Tuning a nanobody against a nonstructural protein

The starting design was a nanobody modelled against a nonstructural protein, or possibly one domain of it, with its three CDR loops and part of its framework resting on the target. All structures and binding effects described here were computed, not measured.

Target sequence: MKLNVYVIRDQRTCFMTPTFDYNDQSAIRNFEHAVLQKESLFNSHAEDYSIYRIGEYDNQTGIISPEVSPVLILDGKDFGSFKEVH

Starting nanobody, numbered sequentially along the chain: QVQLVESGGGLVQAGGSLRLSCAASGFTYQVWRMEWYRQAPGKEREGVARIFLYGHGTRYADSVKGRFTISRDNAKNTVYLQMNSLKPEDTAVYYCNVNTKIGPDRREDYWGQGTQVTVSA

In silico complex, binder last:
């Protein structure tokens, strides 16, 4: 079975410890929950975080295969207030 | 070529209903967030409703809560705004908006041409 490898990036510092998920849809749902939880580390600065897919892991071979470069999946800025137009 | 095409506007009596649609095409990134805005004559454009890719995480302006419902059909890449119990103060041009990340430090902001909604007393 192949899993995707994801990282959350704090745009001011660095990429965080990788996690595994089955697909981008599941990873996005988990990221959204992390950003919207009031007690979450991410909640107070949601707009500074983004999630990337960085590779895959094959549990039959034990091989991690990287993406050529991190693939942006979702930007935390999407959870902000309605924008002021003008 | 990114396109946002609104439809479904028109003239309706107070208390009536309309359903707006916005078909999106030509995006190179997955469109996570789609929104409706509106602009009444002499007023600034204001946010009305937001929906995320998987249909959860909806948000509404206080002035429309309980009356408007946003929904999304990902197979058609189309967002809808069901407007019920319409009031004259809902009269405005309604715009579909996508604001999306297109690169590591770049976001782009796309607007449709708008669709007129007129609610008569």
């Amino acid at each position: 079975m192949k899993l995707n490898v994801y990282v959350i990036r704090d745009q001011r510092t660095c990429f965080m410890t990788p996690t595994f998920d089955y697909n981008d849809q599941s990873a996005i749902r988990n990221f959204e929950h992390a950003v919207l939880q009031k007690e979450s580390l991410f909640n107070s600065h949601a707009e500074d975080y983004s999630i990337y897919r960085i590779g895959e892991y094959d549990n039959q071979t034990g091989i991690i295969s990287p993406e050529v470069s991190p693939v942006l999946i979702l930007d935390g800025k999407d959870f902000g207030s309605f924008k002021e137009v003008h | 070529q990114v396109q946002l095409v609104e439809s479904g506007g028109g003239l309706v009596q107070a208390g009536g209903s309309l359903r707006l649609s916005c078909a999106a095409s030509g995006f190179t990134y997955q469109v996570w967030r789609m929104e409706w805005y509106r602009q009444a004559p002499g007023k600034e454009r204001e946010g009305v409703a937001r929906i995320f890719l998987y249909g959860h995480g909806t948000r509404y302006a206080d002035s429309v809560k309980g009356r408007f419902t946003i929904s999304r059909d990902n197979a058609k890449n189309t967002v809808y705004l069901q407007m019920n119990s319409l009031k004259p103060e809902d009269t405005a041009v309604y715009y579909c908006n996508v604001n999306t990340k297109i690169g590591p430090d770049r976001r782009e902001d796309y607007w449709g041409q708008g669709t007129q909604v007129t609610v008569s007393a």

The nanobody's framework residues Y37, R45 and W111 lay along the target's tail at F82, K83 and V85. CDR2 reached the target helix bearing I28 and E32, while CDR1 and CDR3 met around target D78. This design was the first baseline, and mutations were carried forward only when a candidate improved on the baseline.

The first candidate combined F52→T, Y54→G and N99→D, and was predicted to bind far better. In CDR2, T52 kept the phenylalanine's contacts with target D78 and F79 and added a hydrogen bond to target E32. G54 gave up the tyrosine's contacts with target Q25 and I28 and bonded to E32 through its backbone. In CDR3, D99 turned a glancing contact with target K83 into a salt bridge. Better pairing of these charged target residues probably helped, although no single mutation could be credited. All three entered the baseline.

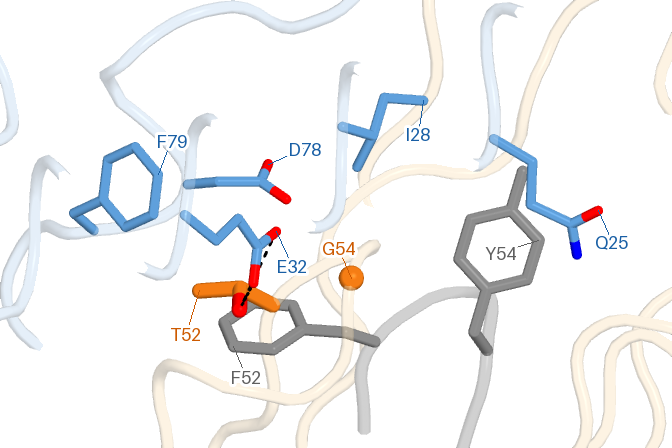
F52→T and Y54→G near target I28, E32, D78 and F79, with old side chains gray, new ones orange and target residues blue. Here and below, any dashes link polar atoms that lie close in one sampled model; a bond that most other predictions lack is treated as absent in the text.

The framework mutation V48→Q was, in the model, of no real consequence for binding. Either side chain only grazed target F82, and valine stayed.

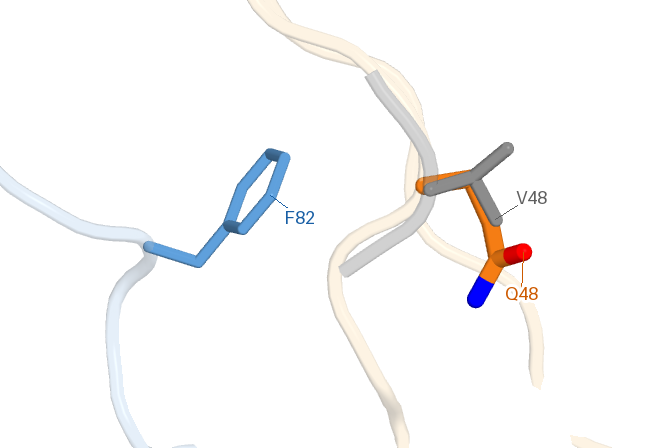
V48→Q beside target F82.

The R106→E candidate, set against the baseline, was computed to be a roughly equivalent binder. Neither residue at this CDR3 position made lasting contact with the target, which may explain why reversing the charge mattered so little.

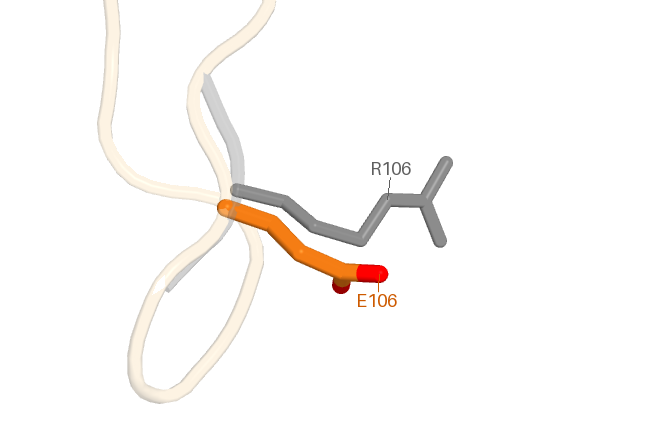
R106→E, with no target residue near enough to draw.

Introduced together in CDR3, T100→V and D109→W boosted predicted binding. Position 100 had no steady target contact before or after. D109 lay against target K83, though in this baseline it no longer formed its original salt bridge, and tryptophan kept the contact. A broad aromatic ring can suit lysine's long, positively charged side chain, but the mutations were not tested separately. Both were kept.

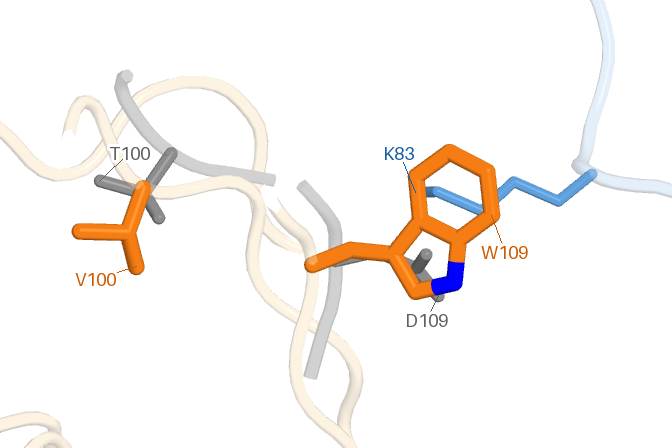
D109→W and T100→V, with target K83.

The candidate carrying V48→Y, R50→N and W109→Q bound worse than the baseline, according to the prediction. R50 in CDR2 had hydrogen-bonded to the target backbone at D78, F79 and G80, whereas the shorter asparagine merely rested against target F82. Q109 still touched target K83, and position 48 remained marginal. The lost backbone bonds were a plausible cause, as was removal of the tryptophan ring.

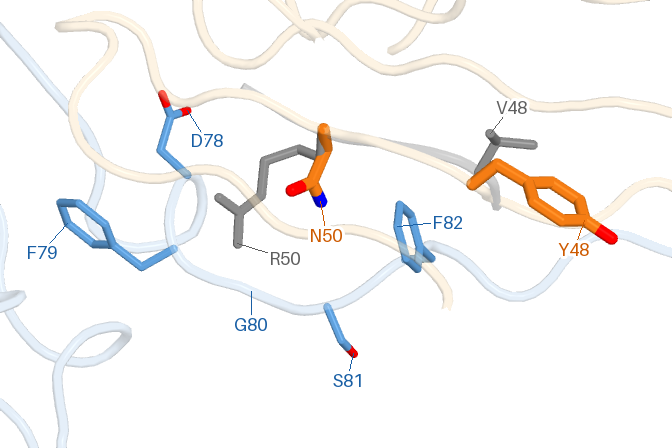
R50→N and V48→Y beside target D78 through F82.

The pair R50→Y and R107→E amounted to a large loss in modelled binding. Tyrosine preserved the bonds to the target backbone at F79 and G80, but not at D78. In CDR3, R107 had formed a salt bridge with that same aspartate, while glutamate found no steady partner. The acidic D78 thus lost both arginines, which probably contributed to the decline.

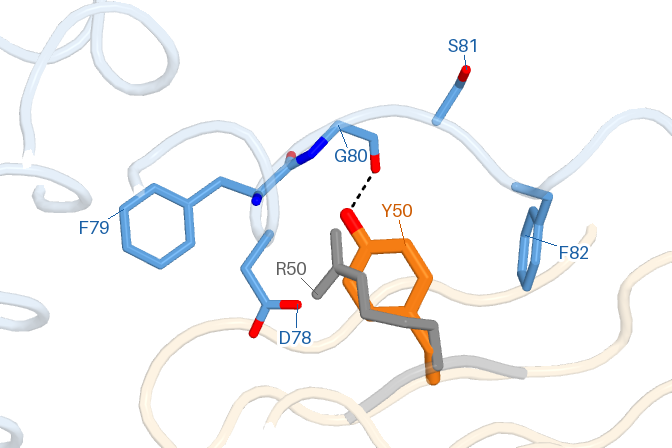
R50→Y beside target D78 through F82.

The Q30→W candidate was a stronger predicted binder than the baseline. Glutamine at this CDR1 position had made no lasting contact, but tryptophan reached target I73. Covering this hydrophobic strand residue apparently outweighed the loss of a hydrogen bond from nanobody R33 to the backbone of target D78. W30 joined the baseline.

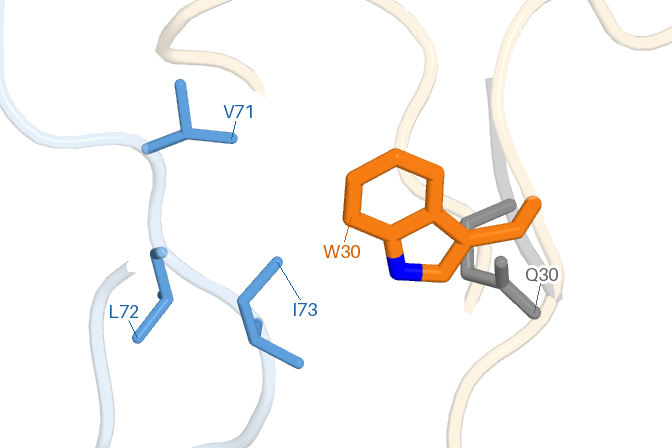
Q30→W beside target V71, L72 and I73.

Applied to this baseline, G55→N, N97→Q and W109→D severely impaired computed binding. The backbone of G55 in CDR2 had bonded to target E32, while in CDR3 N97 had hydrogen-bonded to target K83 and W109 had leaned on it. The candidate could not be placed reliably on the target, so its new contacts were unknown.

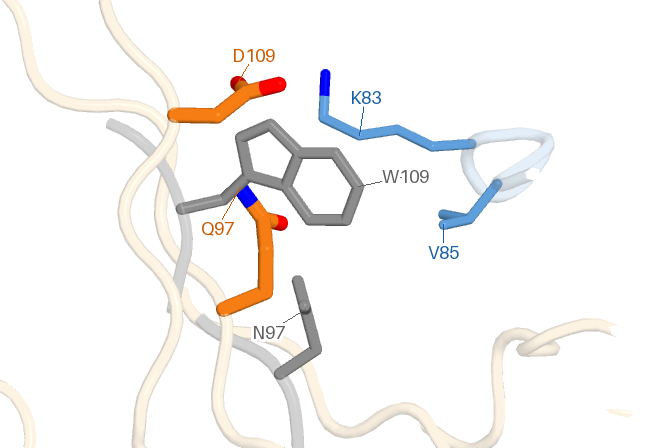
N97→Q and W109→D, with target K83 and V85.

With L53→P, D99→P and R107→K, the nanobody was predicted to bind far worse. L53 in CDR2 had touched target I28, and D99 and R107 had formed salt bridges with target K83 and D78, respectively. No dependable arrangement of the complex emerged. Proline could not supply the aspartate's charge and may have distorted either loop, but the effects could not be separated.

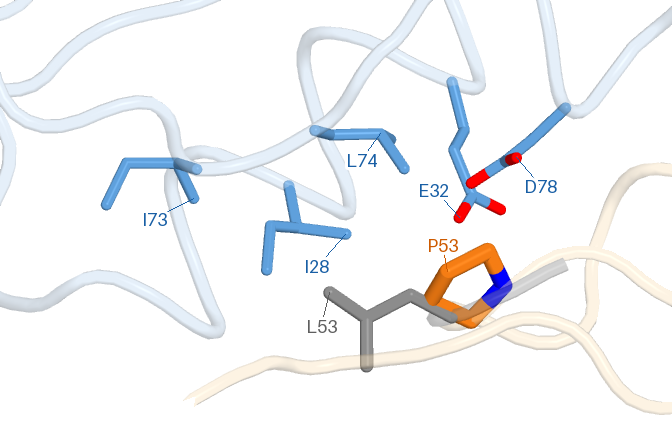
L53→P near target I28, E32 and L74.

On its own, G54→R was a heavy loss for predicted binding. Arginine lay against target I28 and R29 and even formed a salt bridge with target E32. However, the glycine's backbone bond to E32 disappeared, as did the hydrogen bonds from nanobody H56 to that glutamate. The likely lesson was that a large side chain disturbed the loop's close fit around E32, costing more than a salt bridge could repay.

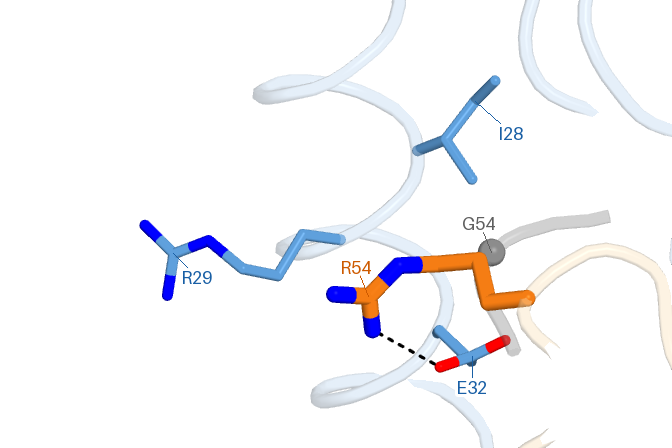
G54→R beside target I28, R29 and E32.

The candidate with A49→N, L53→Y and G54→N was a far weaker binder in the model. Framework residue A49 had only brushed target F82, whereas L53 and G54 had engaged the target helix at I28 and E32. The new binding geometry was uncertain, so crowding of CDR2 remained only a possible explanation.

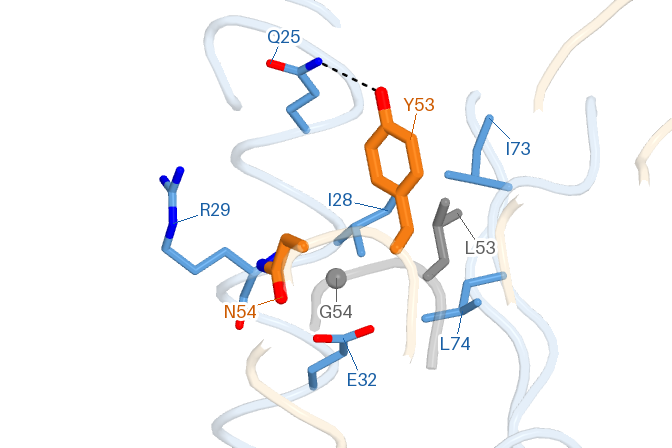
L53→Y and G54→N near target Q25, I28, R29 and E32.

Made together, V48→I, A49→I and N97→Y sharply reduced expected binding. Both framework positions still scarcely reached target F82. Y97 stayed against target K83 but lacked the asparagine's hydrogen bond, and nanobody W32 lost its contacts with target L72 and I73. The added bulk may have shifted how the nanobody sat, despite some new contacts elsewhere.

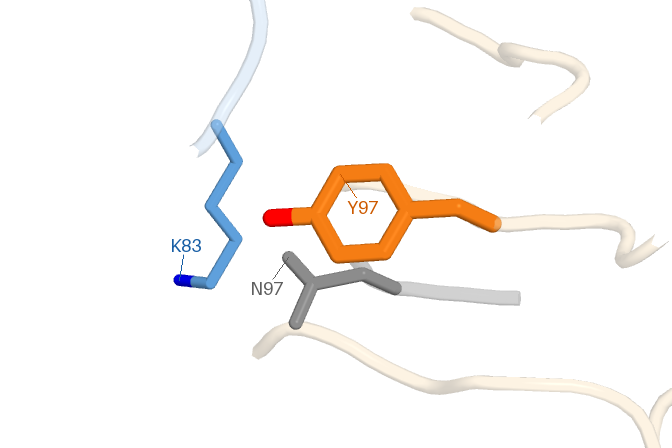
N97→Y beside target K83.

The CDR2 mutations T52→E, G54→R and G55→D gave a candidate predicted to bind far worse than the baseline. Each replaced residue had hydrogen-bonded to target E32. The model offered no trustworthy placement, although adding acidic side chains near a glutamate and removing flexible glycines were both plausible liabilities.

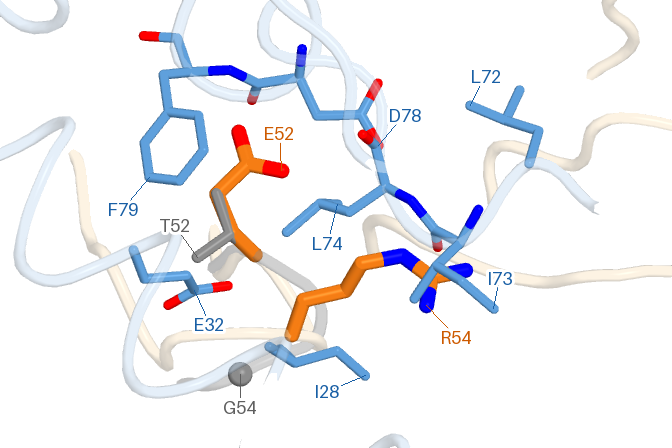
T52→E and G54→R laid onto the earlier design's pose, near target I28, E32, D78 and F79.

T52→L alone was a major setback for computed binding. Leucine touched target E32 and F79 but had no hydroxyl to maintain the threonine's hydrogen bond to E32, and nanobody H56 also lost a bond to that residue. This suggested that the site suited a small, uncharged hydrogen-bond donor, consistent with the poorer designs carrying phenylalanine or glutamate there.

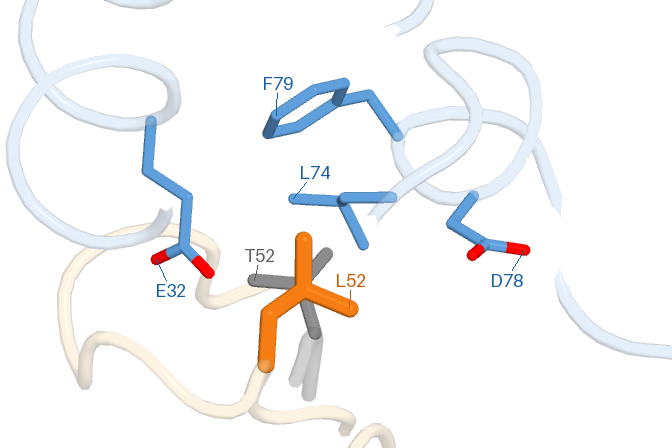
T52→L among target E32, L74, D78 and F79.

Compared with the baseline, the candidate bearing W30→Y and D99→Q was a much weaker predicted binder. It put a smaller ring where tryptophan had covered target I73 and removed the charge that had paired with target K83. Its position on the target was unresolved, leaving no new contacts to explain the result.

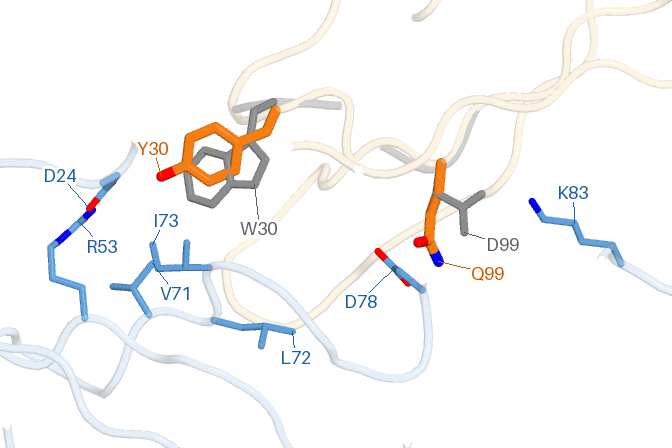
W30→Y and D99→Q laid onto the earlier design's pose, near target I73, D78 and K83.

Placed in CDR3, N97→R and K101→R greatly weakened modelled binding. R101 gained a bond to the backbone of target L72, a residue the lysine had hardly reached. R97, however, lost the hydrogen bond to target K83 and nearly all contact with it, and the salt bridge from nanobody E35 to K83 vanished. A new positive charge probably disrupted the site holding that lysine.

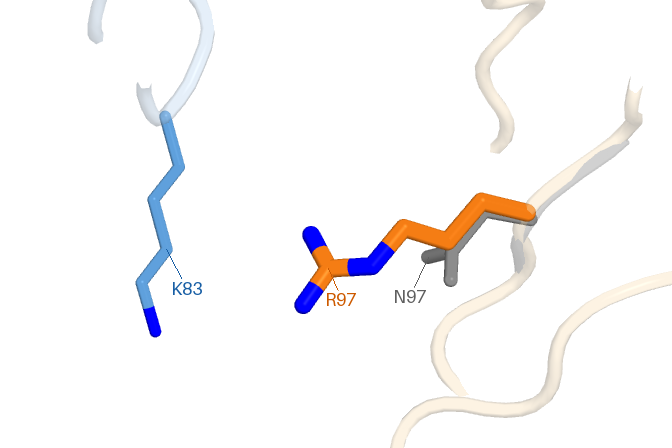
N97→R beside target K83.

The best design therefore carried Q30→W, F52→T, Y54→G, N99→D, T100→V and D109→W. It was predicted to bind far better than the starting nanobody, and its interface was modelled with confidence.

Final sequence: QVQLVESGGGLVQAGGSLRLSCAASGFTYWVWRMEWYRQAPGKEREGVARITLGGHGTRYADSVKGRFTISRDNAKNTVYLQMNSLKPEDTAVYYCNVDVKIGPDRREWYWGQGTQVTVSA

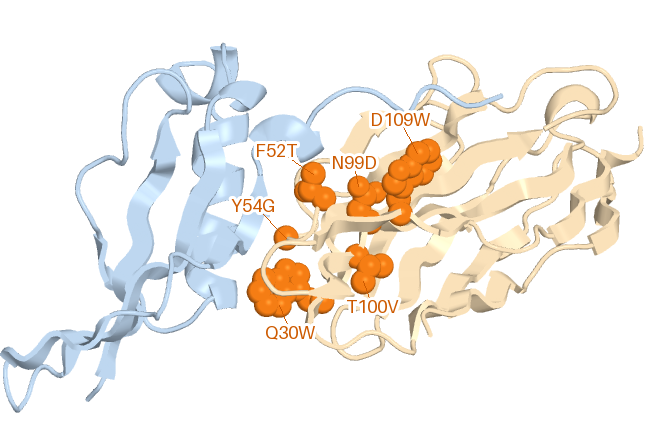
The final complex, with the target pale blue, the nanobody pale orange and side chains that differ from the start as orange spheres.

The predictions favored a binder that gave the target's charged residues closely fitted partners. Target E32 was best served by hydrogen bonds from a compact CDR2, with threonine at 52, glycines at 54 and 55, and histidine at 56. Target K83 was best surrounded by the nanobody's acidic E35 and D99, polar N97 and aromatic W109, while arginines at 50 and 107 suited target D78 and the adjoining backbone. Tryptophans at 30 and 32 covered the target's hydrophobic strand at L72 and I73, and the framework supported its tail. The predictions disfavored a hydrophobic residue at nanobody position 52 and bulk at 54. Less certainly, because the mutations came in groups, they also disfavored enlarging N97, neutralizing D99 or replacing the arginines around target D78.